Researcher: The target is the addiction module toxin RelE from Bacteroidota.

Target sequence: MSYKIETIPVFDKQVKKLSKKHTSFKDDLTELALSLNEVPTQGIPLGNDCYKIRMAITSKGKGKSKGARLITHIYFSGEIIYMLYVFDKSEIENISPKKIKELLSYISR

Starting nanobody sequence: QVQLVESGGGLVQAGGSLRLSCGASGTSGEIEYMGWYRQASGKQRELVASILLSGRTNYADSVKGRFTISRDNAKNTVYLQMNSLKPEDTAVYYCKALEFGDGSFEPYWGQGTQVTVSS

Predicted structure:
Amino acid sequence: MSYKIETIPVFDKQVKKLSKKHTSFKDDLTELALSLNEVPTQGIPLGNDCYKIRMAITSKGKGKSKGARLITHIYFSGEIIYMLYVFDKSEIENISPKKIKELLSYISR
Amino acid sequence: QVQLVESGGGLVQAGGSLRLSCGASGTSGEIEYMGWYRQASGKQRELVASILLSGRTNYADSVKGRFTISRDNAKNTVYLQMNSLKPEDTAVYYCKALEFGDGSFEPYWGQGTQVTVSS
């Protein structure tokens, strides 16, 4: 099964920021995107068909638990994975339900 | 719209070598991921080898030590050097690319090239 992967502007901004800080970030994100293409539902469910996925930042050398977190939303009937947000765990401890609702408001459907 | 064109397939005797090429055109930026997959008759498509823009590679266990993936980023071209070929390597070989762009990750597939290894 092959889901389409879409992003939102907030996510794209975070990718640019993290890519500047971490030399491996684009590679690491690409590997996760390929995995999601095969297995769309990964990570811890957050409600509203959103998930939080652990992702290593390989250049940090710390593994997935101390790397990044990717927030997805899965539109099952349209077979689309939305990448809503990505953050370095060391910079942000948690993402609030209010933030998730804000992120979902950027999806036009 | 990225288009992928494979070449280099054909008929070869066991123990022989082939070099596959896949060129990407129509890119709006750099191709983050390029890889080779294969599908034998009646089987699922499987990863053979992949390479990221940074040069990081991945290989299926069945081909390690025999196949080598490489890329020329200036040409957006990926190569698969296949040595010590076995009849079990017979399959259609497909090129895959993933372009990271604004608003999406776009996977693209080539049409495939047949590799047949005779005993």

Modeller: Every structure and binding outcome here is computed rather than measured.

Researcher: Numbering sequentially along each chain, binder Leu52 in CDR2 rests against the target's helical Asp27 and Glu31. Does Leu52→Tyr improve, impair or maintain binding?

Modeller: It improves predicted binding and becomes the reference. Tyr52 keeps target Asp27 and trades Glu31 for Thr30. A ring with a polar tip may suit this polar surface better than leucine.

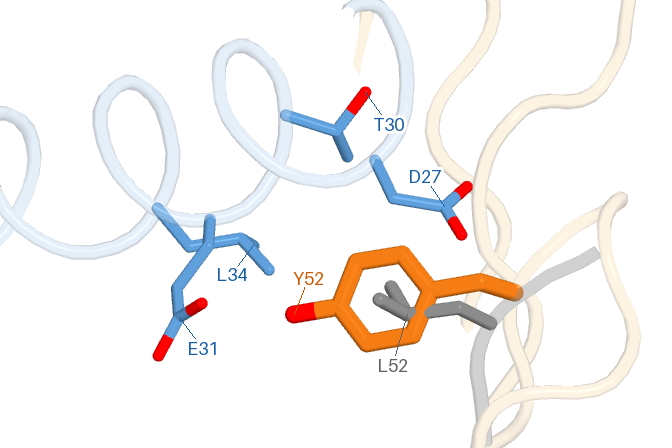
Leu52→Tyr, with the old side chain gray, the new one orange, and target Asp27, Thr30, Glu31 and Leu34 blue. Throughout, dashed lines are the polar contacts of just the one model drawn; the text counts only contacts that most of the models share.

Researcher: Binder Ser54 hydrogen-bonds to target Asp27, which binder Tyr52 also touches. Does Tyr52→Trp/Ser54→Ala improve on the reference?

Modeller: No, predicted binding declines sharply. The variant cannot be placed reliably, so contacts offer no explanation. Extra bulk, the missing serine hydroxyl or both could be responsible.

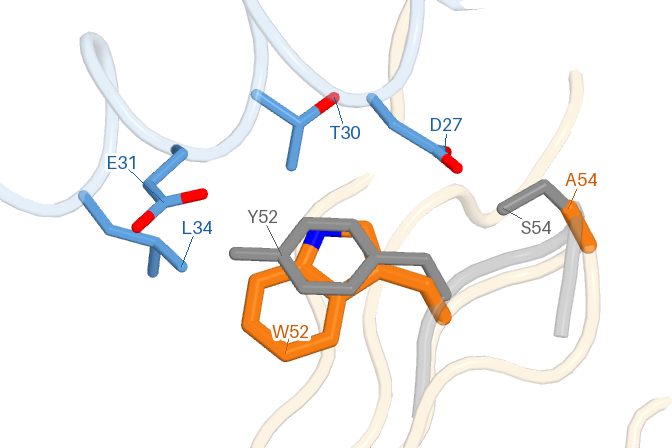
Tyr52→Trp/Ser54→Ala with target Asp27, Thr30, Glu31 and Leu34.

Researcher: In CDR3, Gly103 forms a backbone-to-backbone hydrogen bond with target Thr7. Does Gly103→Asp make the binder less effective?

Modeller: Yes, far less effective in the prediction. The backbone bond survives, but binder Glu32 leaves target Thr30 and approaches the negative Asp27. Another acid may be unwelcome on this acidic face.

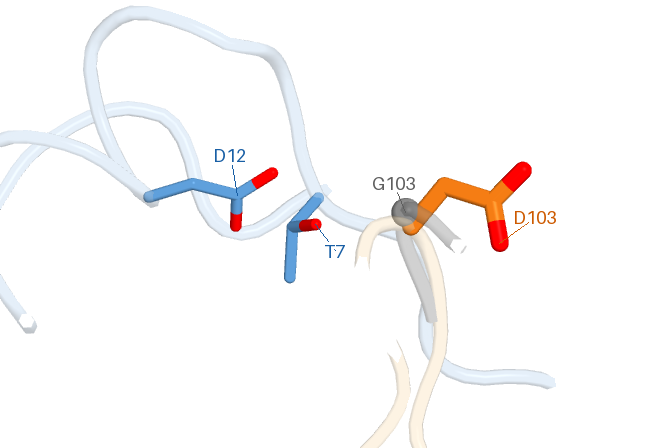
Gly103→Asp with target Thr7 and Asp12.

Researcher: At that same contact with target Thr7, what is your estimate for Gly103→Asn?

Modeller: It is expected to impair binding, though less than aspartate. The backbone bond again holds. Asparagine is neutral, so charge is probably only part of aspartate's problem.

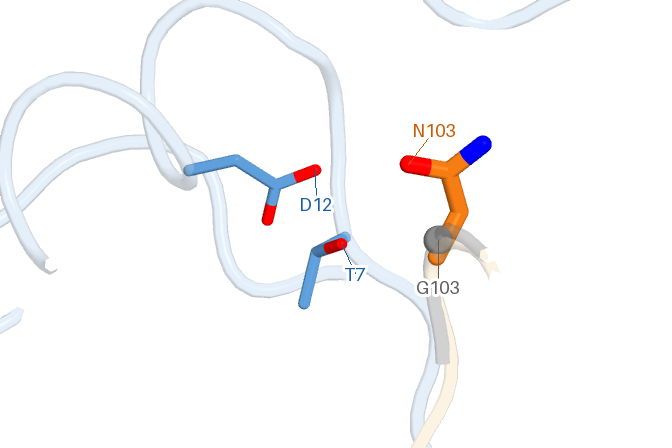
Gly103→Asn with target Thr7 and Asp12.

Researcher: Binder Tyr52 lies against target Asp27 and Thr30. Does the Tyr52→Arg variant bind better than the reference?

Modeller: No, modelled binding falls steeply. Arg52 gains a salt bridge to target Glu31 and a hydrogen bond to the Asp27 backbone, while binder Glu32 loses its salt bridge to target Lys26. Losing that bridge and the ring may outweigh the gains.

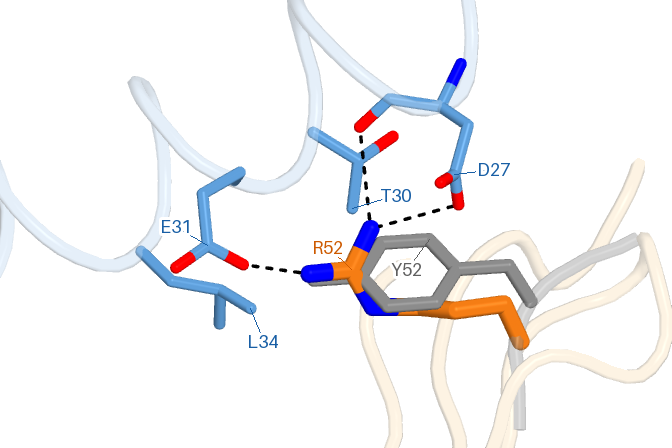
Tyr52→Arg with target Asp27, Thr30, Glu31 and Leu34.

Researcher: Glu106 in CDR3 only grazes target Lys4. Does Glu106→Tyr weaken the binder?

Modeller: No, it is predicted to be about equally effective, and the reference keeps Glu106. The tyrosine finds no lasting contact, suggesting a peripheral position.

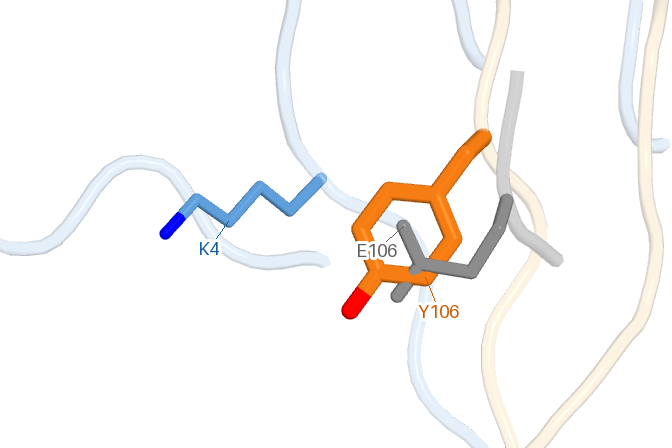
Glu106→Tyr with target Lys4.

Researcher: Glu32 in CDR1 pairs with target Lys26 and touches Thr30, while Ser104 in CDR3 meets target Glu6. Does Glu32→Asp/Ser104→Val help, hurt or change nothing?

Modeller: It hurts predicted binding. Asp32 keeps the salt bridge but loses target Thr30, and Val104 shifts to target Lys4. The shorter acid may lack reach, but this variant cannot separate the two replacements.

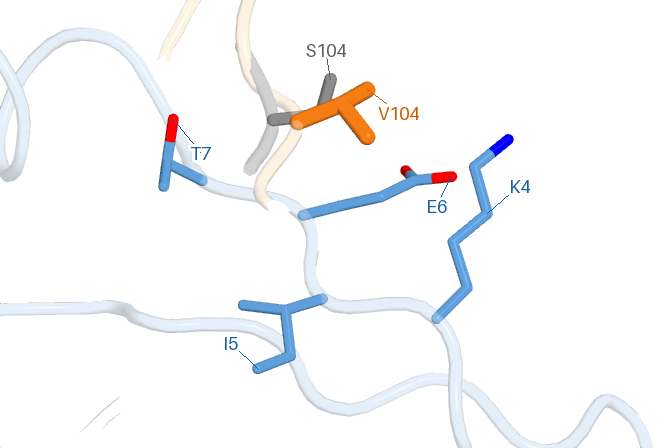
Ser104→Val with target Lys4, Ile5, Glu6 and Thr7.

Researcher: Binder Ser54 and Gly103 hydrogen-bond to target Asp27 and Thr7, respectively. Is Ser54→Arg/Gly103→Lys better than the reference?

Modeller: No, computed binding is on a par, and neither replacement is kept. Arg54 forms a salt bridge with target Asp27 but sits near the positive Lys26, while Lys103 retains the backbone bond. Attraction and repulsion may cancel.

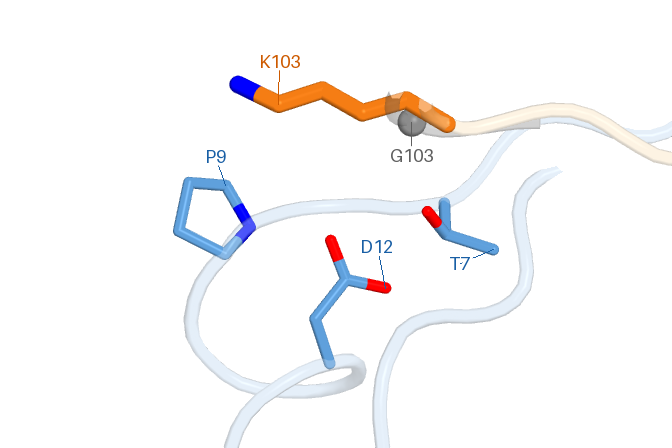
Gly103→Lys with target Thr7, Pro9 and Asp12.

Researcher: Binder Gly103 holds target Thr7 through its backbone alone. Does Gly103→Tyr make binding less effective?

Modeller: Yes, according to the prediction. Tyr103 keeps that bond and adds packing against target Ile8, Pro9 and Asp12, so the contacts do not explain the decline. Perhaps the loop accommodates the ring at some cost.

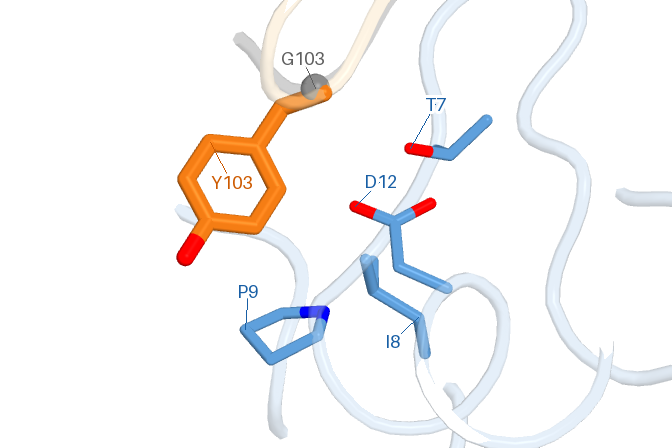
Gly103→Tyr with target Thr7, Ile8, Pro9 and Asp12.

Researcher: Tyr33 in CDR1 touches target Leu34. Phe105 in CDR3 bonds to the backbone of target Ile5 and nestles among Ile5, Thr7, Leu29, Ala33 and Met83. What do you expect from Tyr33→Trp/Phe105→Trp?

Modeller: Predicted binding improves, making this the reference. Both tryptophans keep their predecessors' partners, and binder Glu32 now hydrogen-bonds to target Thr30. A larger ring may cover the nonpolar surface better, though either replacement could supply the whole gain.

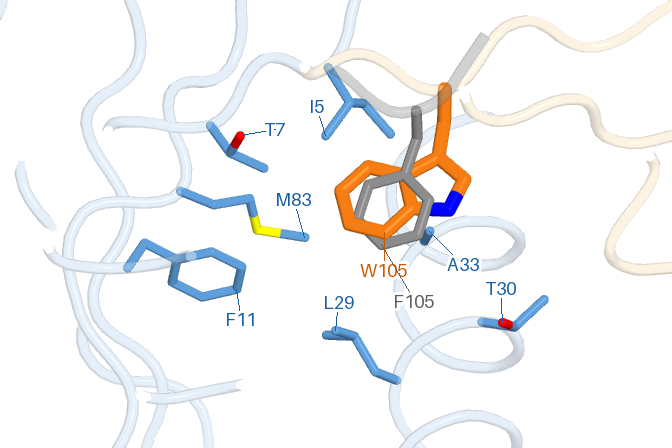
Phe105→Trp with target Ile5, Thr7, Leu29, Ala33 and Met83.

Researcher: Binder Ser104 still leans on target Glu6. Does Ser104→Val alone improve on this reference?

Modeller: Yes, modelled binding improves, and valine is carried forward. It only brushes target Ile5 and Glu6, while binder Trp105 exchanges target Thr7 for Thr30. Valine favors extended backbones and may steady the pairing with the target strand. That casts suspicion on Glu32→Asp in the earlier pair, although the background differs.

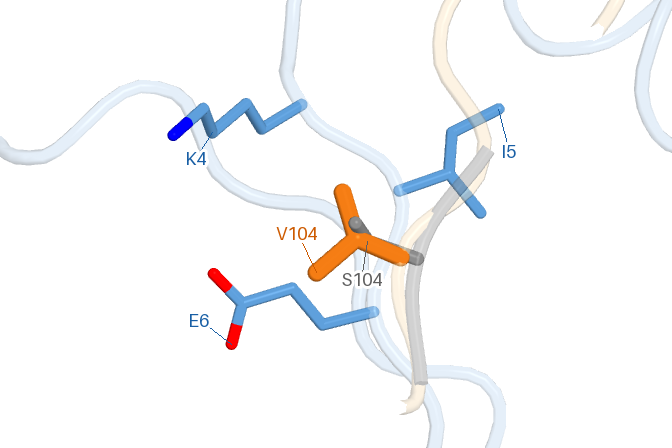
Ser104→Val with target Lys4, Ile5 and Glu6.

Researcher: Binder Tyr52 covers target Asp27 and Thr30, and binder Ser54 bonds to that aspartate. Is Tyr52→Leu/Ser54→Leu less effective?

Modeller: Yes, predicted binding is much weaker. Leu52 touches target Asp27, Thr30 and Glu31, but Leu54 hardly reaches Asp27, and binder Trp33 and Trp105 both lose target Thr30. Two leucines together may match this acidic patch poorly.

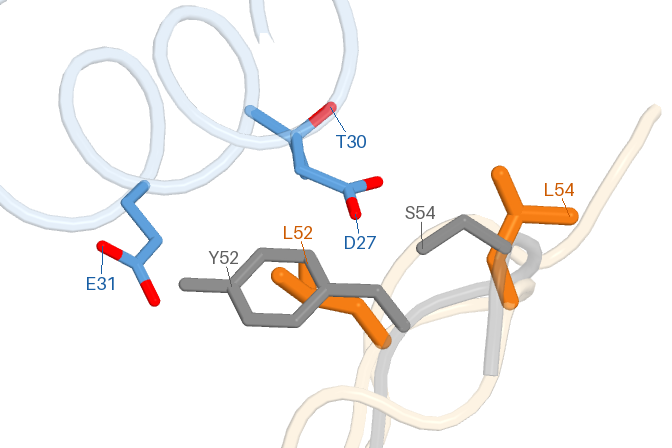
Tyr52→Leu/Ser54→Leu with target Asp27, Thr30 and Glu31.

Researcher: Pro107 in CDR3 rests on target Asn37, and binder Ser54 has its bond to target Asp27. Does Ser54→Leu/Pro107→Asp improve, impair or maintain binding?

Modeller: It roughly maintains computed binding, so the reference stands. Leu54 contacts target Ser24 and Asp27, with a backbone hydrogen bond to the latter, and Asp107 bonds to the backbone of target Met1. Binder Ser54 seems dispensable in this combination.

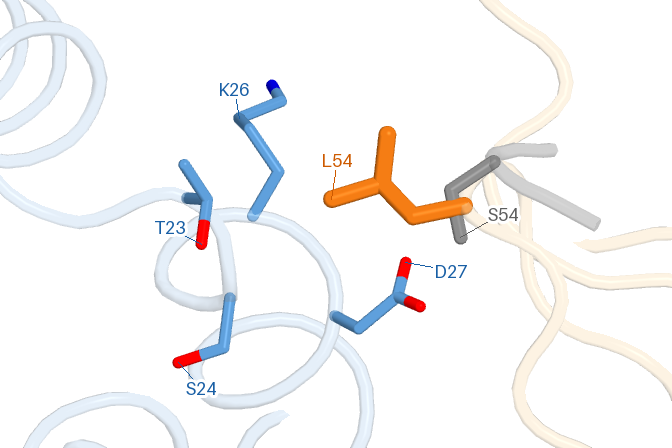
Ser54→Leu with target Thr23, Ser24, Lys26 and Asp27.

Researcher: Binder Val104 lightly touches target Ile5 and Glu6, and binder Glu106 grazes target Lys4. Does Val104→Asn/Glu106→Asp improve on the reference?

Modeller: No, predicted binding declines. Both new residues make only faint contacts, and binder Asp102 approaches the like-charged target Asp12. The loop may sit less favorably along the strand.

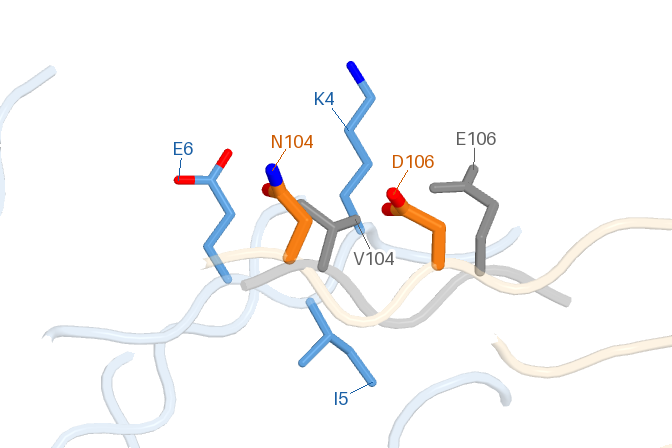
Val104→Asn/Glu106→Asp with target Lys4, Ile5 and Glu6.

Researcher: Binder Trp105 sits among target Ile5, Leu29, Thr30, Ala33 and Met83. Is Trp105→Tyr less effective?

Modeller: No, it is predicted to be more effective and becomes the reference. Tyr105 keeps the backbone bond and touches target Ile5, Ala33 and Met83. The smaller ring may fit more comfortably.

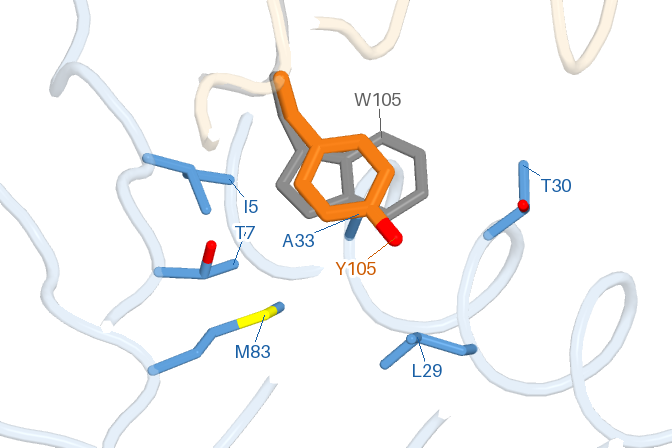
Trp105→Tyr with target Ile5, Leu29, Ala33 and Met83.

Researcher: With binder Tyr52 on target Asp27 and Thr30, and binder Pro107 on target Asn37, what is your estimate for Tyr52→Leu/Pro107→Asp?

Modeller: It is expected to impair binding. Leu52 adds target Glu31, Asp107 only skims target Asn37, and binder Trp33 loses target Thr30. The replacements are not separated here, but the result fits the earlier preference for tyrosine over leucine.

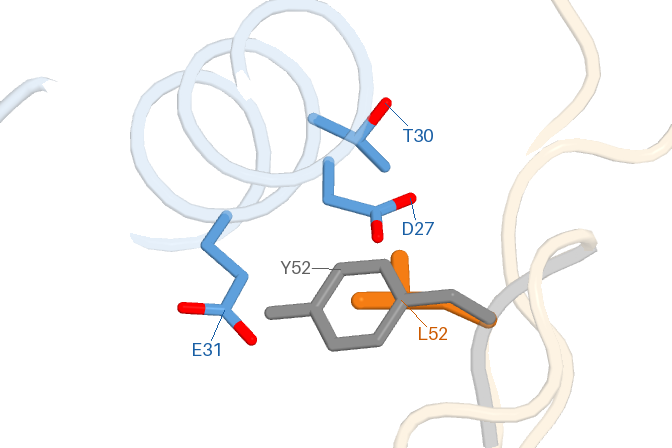
Tyr52→Leu with target Asp27, Thr30 and Glu31.

Researcher: Binder Tyr105 bonds to the backbone of target Ile5 and lies against Ile5, Ala33 and Met83. Does Tyr105→Gly bind better than the reference?

Modeller: No, predicted binding drops greatly, leaving no dependable placement. The ring probably serves as an anchor.

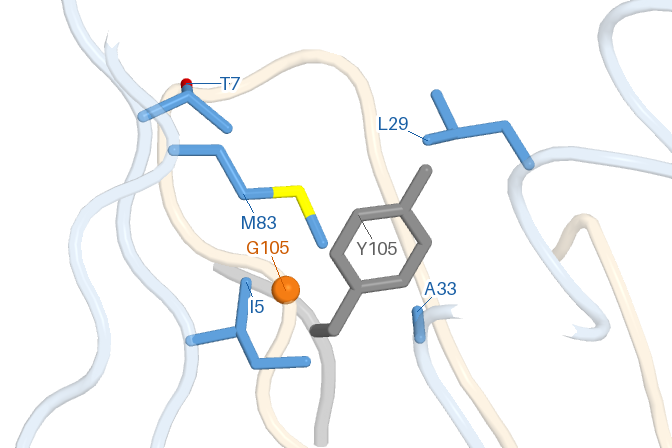
Tyr105→Gly with target Ile5, Ala33 and Met83.

Researcher: Binder Gly103 still bonds to target Thr7. Does Gly103→Ser make the binder less effective?

Modeller: No, it is computed to be about equally effective, and glycine stays. Ser103 keeps the backbone bond and adds a hydrogen bond to target Asp12. It may be small enough to fit easily.

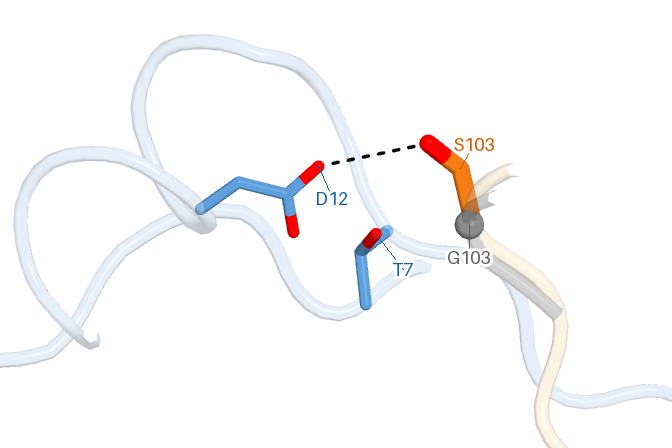
Gly103→Ser with target Thr7 and Asp12.

Researcher: Which design is best overall?

Modeller: Tyr33→Trp/Leu52→Tyr/Ser104→Val/Phe105→Tyr, predicted to bind far better than the start, with a confidently modelled interface.

Its sequence: QVQLVESGGGLVQAGGSLRLSCGASGTSGEIEWMGWYRQASGKQRELVASIYLSGRTNYADSVKGRFTISRDNAKNTVYLQMNSLKPEDTAVYYCKALEFGDGVYEPYWGQGTQVTVSS

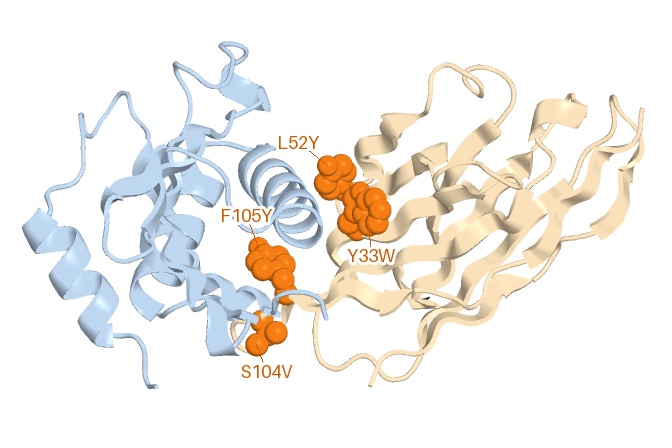
The final complex, with the target pale blue, the binder pale orange and side chains that differ from the start as orange spheres.

Researcher: What does this target want from a binder?

Modeller: The predictions favor backbone pairing from binder positions 103 and 105 to target Thr7 and Ile5, with glycine or serine at 103, valine at 104 and an aromatic anchor, tyrosine in the best design, at 105. Along the target helix, they favor binder Tyr52 on Asp27 and Thr30, with binder Trp33 and Leu98 covering target Leu34. Salt bridges link binder Glu32 to target Lys26, binder Arg56 to target Asp28 and Glu31, and binder Lys96 to target Glu38. The predictions disfavor removing the ring at 105, and placing leucine or arginine at 52 or aspartate, asparagine or tyrosine at 103.